Substitutions in a nanobody against a DUF3168 protein

The target is a DUF3168 domain-containing protein from Pseudonocardiaceae.

Target sequence: MRTVSEAAQQIETALKTVDKLRLYQLDDDDIDPPGLVLGPPQLTWDGYGPAPTTATFLVFLVVAVDERALERLWQFVGPVAAALDTVQDAVVQSADPGAYPAGSQNLPCYSLSVEVSL

Starting nanobody, numbered sequentially rather than by an antibody scheme: EVQLVESGGGLVQPGGSLRLSCAASGYTGIFDFTGWYRQAPGKGREFVAAIILGDILFYADSVKGRFTISRDNSKNTVYLQMNSLRAEDTAVYYCAARDYSEDEDDYWGQGTQVTVSS

Computed backbone of the complex, before any changes:
Amino acid sequence: MRTVSEAAQQIETALKTVDKLRLYQLDDDDIDPPGLVLGPPQLTWDGYGPAPTTATFLVFLVVAVDERALERLWQFVGPVAAALDTVQDAVVQSADPGAYPAGSQNLPCYSLSVEVSL
Amino acid sequence: EVQLVESGGGLVQPGGSLRLSCAASGYTGIFDFTGWYRQAPGKGREFVAAIILGDILFYADSVKGRFTISRDNSKNTVYLQMNSLRAEDTAVYYCAARDYSEDEDDYWGQGTQVTVSS
């Protein structure tokens, strides 16, 4: 059993192992792609206790906008998912394509949904 | 044989507008990436705008709010509406496309000149 904060630290530690991808803070406007951003988790209570039982994190994999953007996203999404799989009781649920707002511009991204049992 | 043909370039005064077209021939599908680049004399090629995976739109900071990219799938044509043109927008504009599912090379048009001058 672990706290939300402990789970977040484990996710961050795993993401920092991914080669060539720097981990940025959610409100960072000066992203040099490619990179990763860890969003706050959605918390779920499946029991009657005061502590949440599941945390679902969003991990944004962002790349520069050019004709190779999808190639880079597909190149990196596997290594990112593999790193997240090293976290105890974490499951990558999905990776959805989209746009990540970085200051005044959007960057191509995958948003990975990672469910962690607490 | 796949060909991309740009049109709509020309000479315009500052504050004016132009609409560029990029028509694809010899290709009946929908590209995974379609976008516009530009190159001013003595400068490197610069990203302008793109449509990636369906209808996710991306713009360079220098053109955001002034340029709009759009697509007409029935005509296999991508447009770049350029408003509030500035001298800095003077360049040759190139259309580029890529279909990752077909493992084909990048396709590039030959370019259309845009000149913003009083």

All structures and outcomes here are computed predictions, plausible but untested by experiment.

What happens with phenylalanine in place of the binder's Tyr100? This CDR3 tyrosine lies against the target's helical residues Leu70, Glu71 and Trp74 and hydrogen bonds to the backbone of Glu67. Predicted affinity is lower than for the starting design, which remains the running best. The candidate has no reliable placement on the target. Only a hydroxyl is removed, so its hydrogen bond may help seat a large ring here.

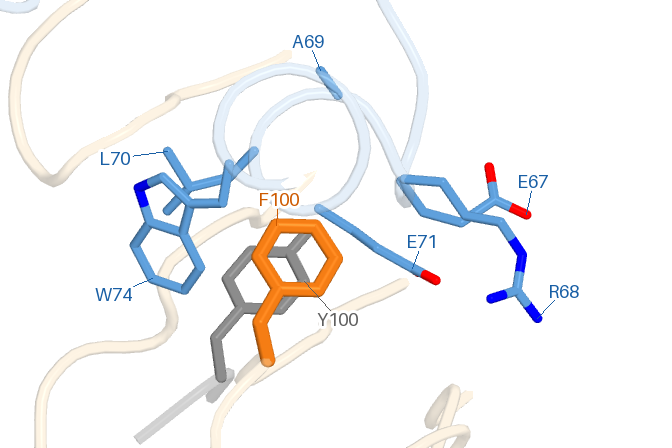
Phenylalanine (orange) in place of Tyr100 (gray), with target residues in blue, including Glu67, Leu70 and Trp74. Here and below, any dashes link polar atoms that lie close in one sampled model; the text counts only contacts that most of the models share.

What if that same substitution comes with phenylalanine in place of Ile52, a CDR2 residue touching the target's Leu70? The pair is predicted to impair binding severely. No trustworthy complex emerges. A ring at 52 may crowd Leu70, although that substitution is not tested alone.

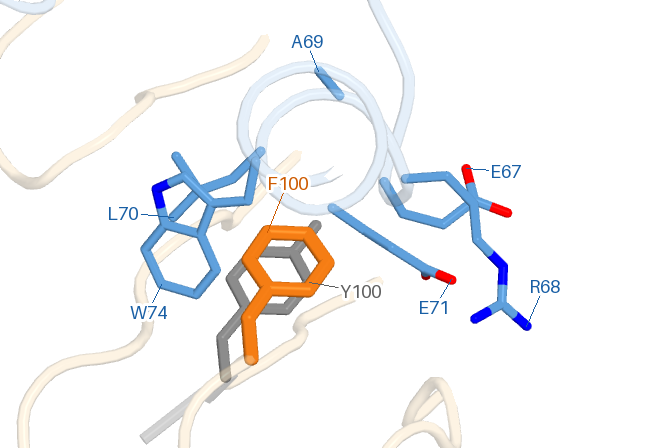
Phenylalanine in place of Tyr100, with target residues Glu67 through Glu71 and Trp74.

How does tryptophan in place of Phe58 fare? This CDR2 ring nestles among the target's Val65, Ala99, Asn106, Leu107 and Pro108. Predicted affinity is far lower, and the binding arrangement becomes uncertain. The site probably fits a phenyl ring too closely to accept the larger indole.

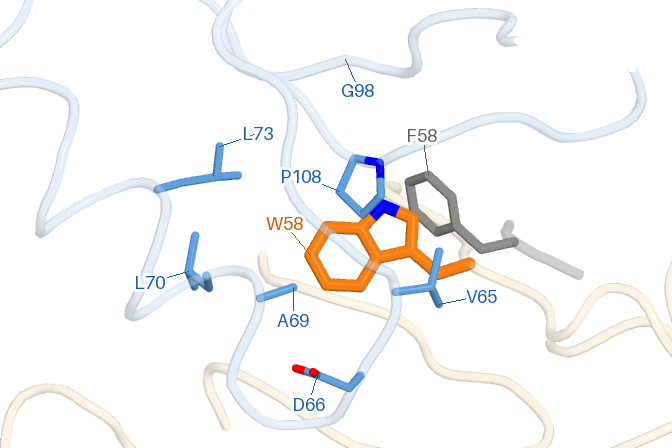
Tryptophan in place of Phe58, with target residues including Val65, Leu70 and Pro108.

What about tryptophan in place of Asp106? This CDR3 aspartate forms a salt bridge with the target's Arg68, but also sits near the like charge of Glu67. The substitution is predicted to diminish binding greatly. With no dependable structure to inspect, one possible reason is that it gives up the salt bridge while adding considerable bulk.

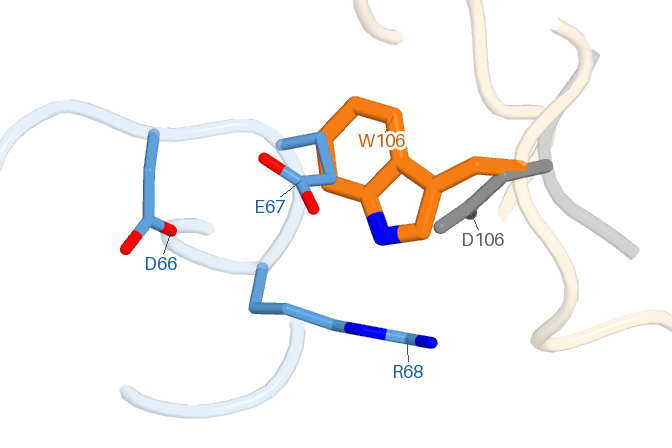
Tryptophan in place of Asp106, overlaid on the earlier design's pose beside target Asp66, Glu67 and Arg68.

How does the binder respond to leucine in place of Phe58 and isoleucine in place of Tyr100? The original rings meet the target around Val65 and Leu70, respectively. Predicted affinity falls steeply, and the candidate cannot be placed with confidence. Branched side chains may reproduce the rings' contacts poorly, but the two effects cannot be separated.

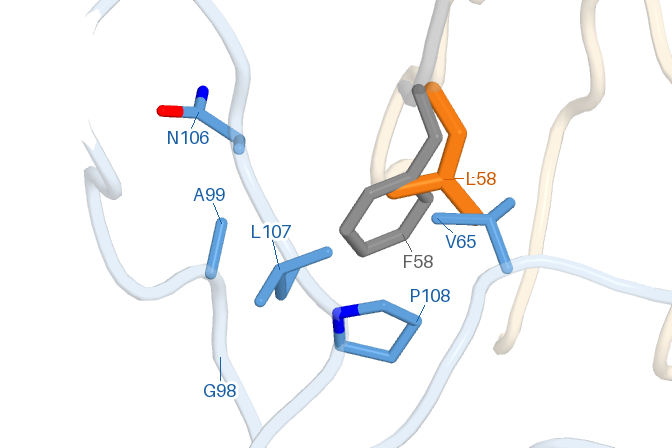
Leucine in place of Phe58, overlaid on the earlier design's pose near target Val65, Ala99 and Pro108.

What follows from tryptophan in place of Asp32 and asparagine in place of Ile56? Asp32, in CDR1, only grazes the target's Leu70, while Ile56, in CDR2, rests against Gly98 on a target strand. Together they are predicted to impair binding badly, leaving the contacts unresolved. Bulk at 32, polarity at 56 or both could be responsible.

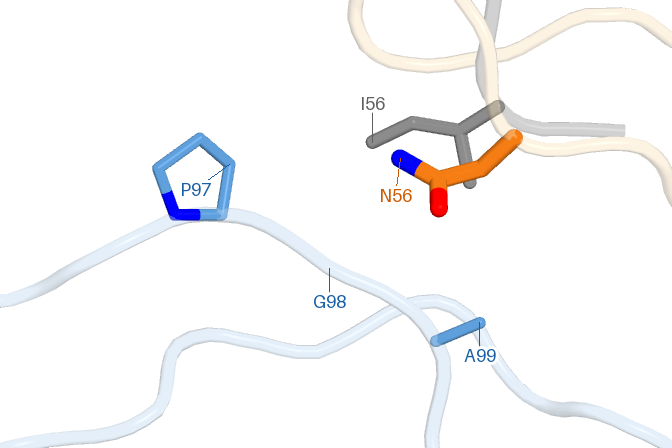
Asparagine in place of Ile56, with target Pro97, Gly98 and Ala99.

And threonine in place of Ile56, altering only the side chain over the target's Gly98? Predicted affinity is much lower, with no convincing fit. Threonine keeps isoleucine's branching but is smaller and polar, which suggests that this stretch of strand prefers nonpolar cover.

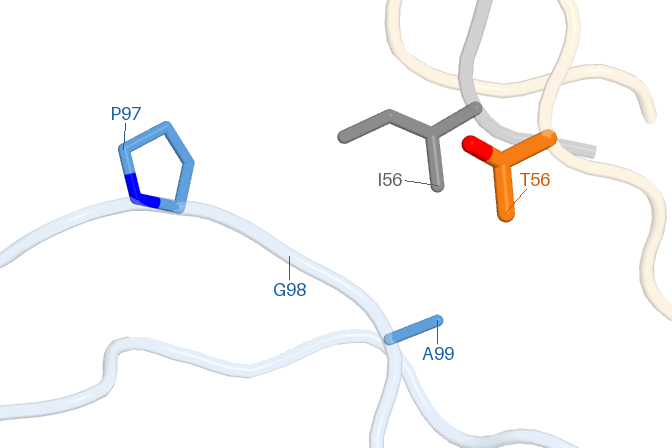
Threonine in place of Ile56, with target Pro97, Gly98 and Ala99.

What does phenylalanine in place of Ile56 do at that same contact with the target's Gly98? It is predicted to improve binding, and this candidate becomes the running best. The ring reaches Pro97 as well as Gly98. Because glycine has no side chain, it leaves backbone exposed, and a flat ring plausibly lies well across it.

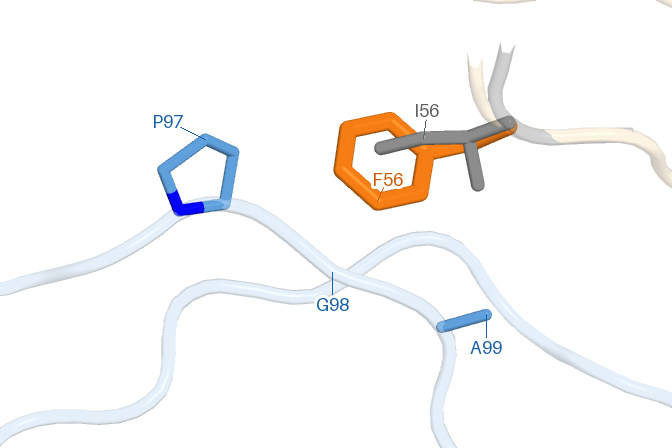
Phenylalanine in place of Ile56, with target Pro97, Gly98 and Ala99.

With Phe56 carried forward, what comes of glutamate in place of Asp32 and methionine in place of Phe58? Asp32 now touches the target's Leu70, and Phe58 still occupies the site around Val65 and Pro108. This candidate is predicted to diminish binding sharply, and its position on the target is unclear. Flexible methionine may be a poor stand-in for a rigid ring, though the longer acid could also contribute.

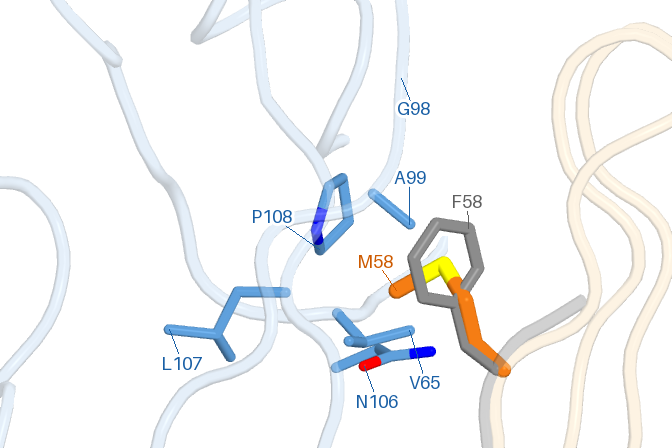
Methionine in place of Phe58, overlaid on the earlier design's pose near target Val65, Leu107 and Pro108.

What about tyrosine in place of Phe33 with tryptophan in place of Phe56? Phe33, in CDR1, leans on the target's Asp66 and Glu67, and Phe56 covers Pro97 and Gly98. Predicted affinity drops far below that of the running best. The modelled complex is unreliable, so crowding by either enlarged side chain is only a guess.

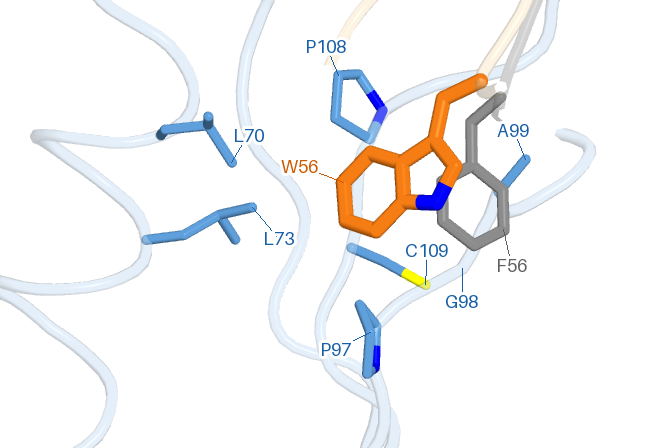
Tryptophan in place of Phe56, with target residues including Leu70, Pro97 and Gly98.

How does glutamine in place of Phe58 behave among the target's Val65, Ala99 and Asn106 through Pro108? It is predicted to impair binding heavily, and no credible arrangement is found. A polar amide is probably costly to bury among these mostly nonpolar neighbours.

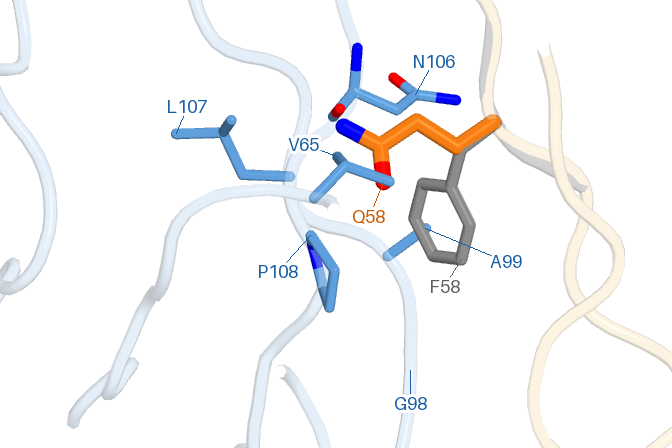
Glutamine in place of Phe58, overlaid on the earlier design's pose near target Val65, Asn106 and Pro108.

What is the effect of tyrosine in place of Phe56, the ring over the target's Pro97 and Gly98? Predicted affinity is far lower. The new contacts cannot be read reliably, but the only addition is a hydroxyl, which may lack room or be buried without a partner.

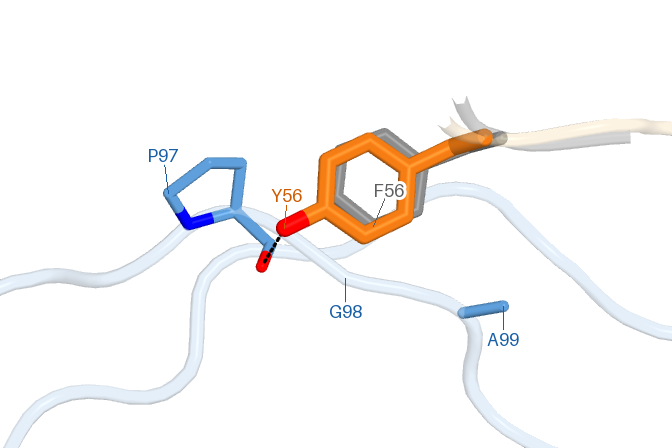
Tyrosine in place of Phe56, with target Pro97, Gly98 and Ala99.

What happens with serine in place of Tyr100? In the running best, the tyrosine touches the target's Leu70, Glu71 and Trp74, without its earlier backbone hydrogen bond. The substitution is predicted to boost binding and joins Phe56 in the new running best. Serine still touches Leu70 and Trp74 but not Glu71, and the binder's Ile52 loses a contact with the target's Pro108. These losses do not explain the gain. Perhaps a small polar residue settles beside the helix more easily than a ring lacking a hydrogen bond, which would also fit the phenylalanine result.

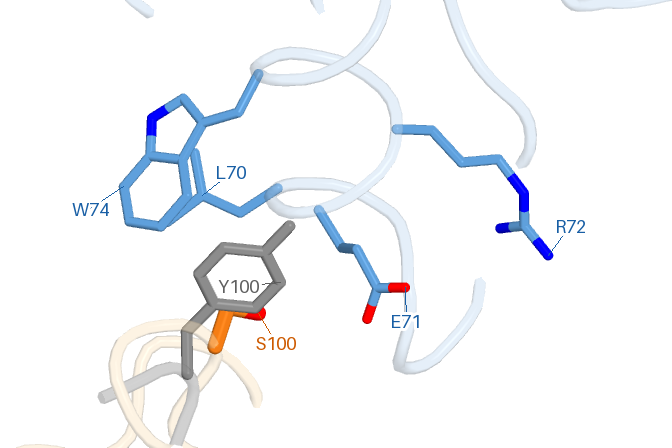
Serine in place of Tyr100, with target Leu70, Glu71, Arg72 and Trp74.

With Ser100 present, what does isoleucine in place of Phe56 do? The ring currently spans the target's Pro97, Gly98 and Ala99. Predicted affinity is about the same, and the running best keeps Phe56. Isoleucine touches only Gly98, so wider contact need not mean tighter predicted binding. The ring's earlier advantage may depend on the rest of the binder.

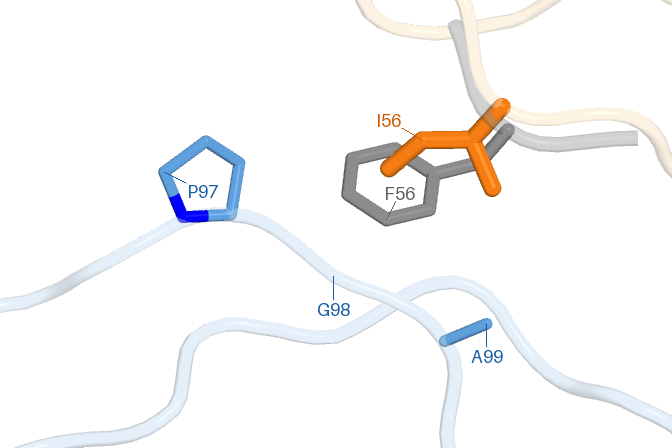
Isoleucine in place of Phe56, with target Pro97, Gly98 and Ala99.

How do methionine in place of Phe56 and tyrosine in place of Phe58 fare together? The two rings cover the target's Pro97 through Ala99 and the adjoining site around Val65. The pair is predicted to diminish binding greatly. Methionine retains Pro97 and Gly98 but loses Ala99, tyrosine keeps all of Phe58's neighbours, and the binder's Asp106 gains contact with the target's Glu67. Such modest shifts hardly account for the result. A buried hydroxyl at 58 is a possible cause, but neither substitution is isolated.

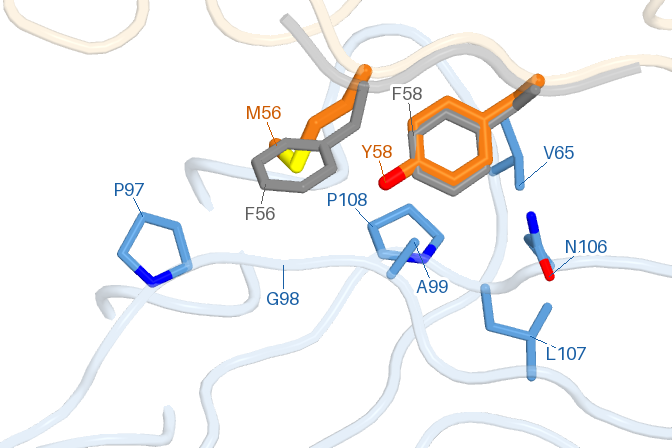
Tyrosine in place of Phe58 and methionine in place of Phe56, with target residues including Val65, Pro97 and Pro108.

What comes of methionine in place of Thr34 and threonine in place of Asp106? Thr34, in CDR1, has no consistent target contact, while Asp106 pairs with the target's Arg68 close to Glu67. Predicted affinity is higher, and both substitutions enter the running best. Met34 likewise makes no lasting contact. Thr106 rests against Glu67, and the binder's neighbouring Asp105 takes over the salt bridge to Arg68. A small neutral residue may relieve charge repulsion without tryptophan's bulk, although Met34 could also contribute from within the nanobody.

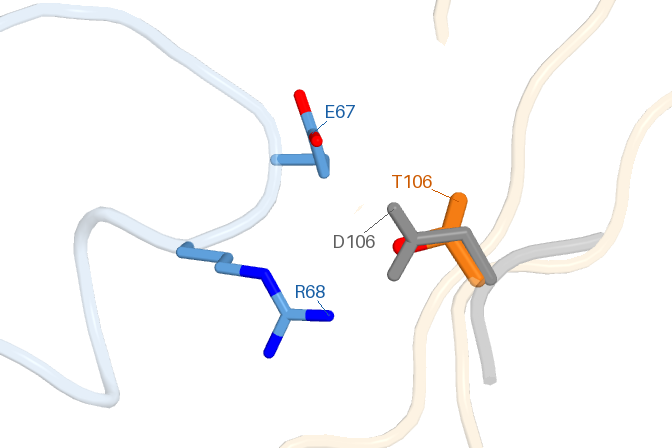
Threonine in place of Asp106, with target Glu67 and Arg68.

The best design overall therefore carries Met34, Phe56, Ser100 and Thr106. Its predicted affinity is far higher than the starting design's, and its interface is modelled with confidence.

Final sequence: EVQLVESGGGLVQPGGSLRLSCAASGYTGIFDFMGWYRQAPGKGREFVAAIILGDFLFYADSVKGRFTISRDNSKNTVYLQMNSLRAEDTAVYYCAARDSSEDEDTYWGQGTQVTVSS

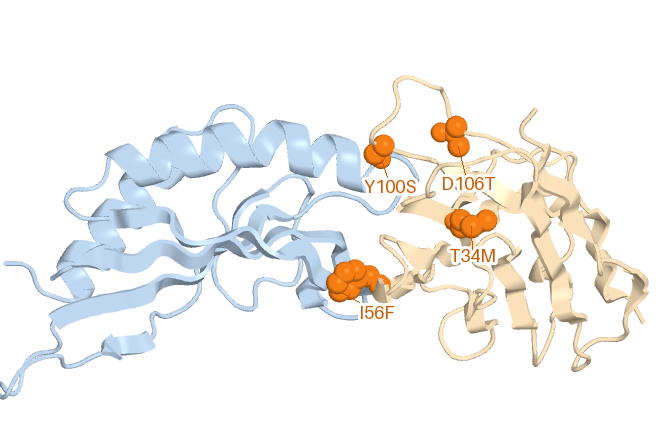
The whole final complex, with the target pale blue, the binder pale orange and side chains that differ from the start as orange spheres.

So what does this target want from a binder? The predictions favor nonpolar CDR2 side chains against its strands. Phenylalanine is preferred at binder position 58, where every candidate carrying a replacement has much lower predicted affinity. Position 56 suits phenylalanine, or isoleucine about equally once Ser100 is present. Beside the target's helix, the predictions favor small, polar serine at 100. Near the target's Glu67 and Arg68, they favor neutral threonine at 106, tested only alongside Met34, with Asp105 supplying the negative charge.

The modelled interface also rests on unchanged binder residues. Phe33 and Tyr37 meet the target's Glu67, Phe47 touches Val65, Asp32 and Leu53 touch Leu70, Lys64 hydrogen bonds to the backbone of Ser104, and Arg98 pairs with Glu71. The predictions argue against tryptophan at binder positions 58 or 106, polar groups at 56 or 58, and phenylalanine at 100.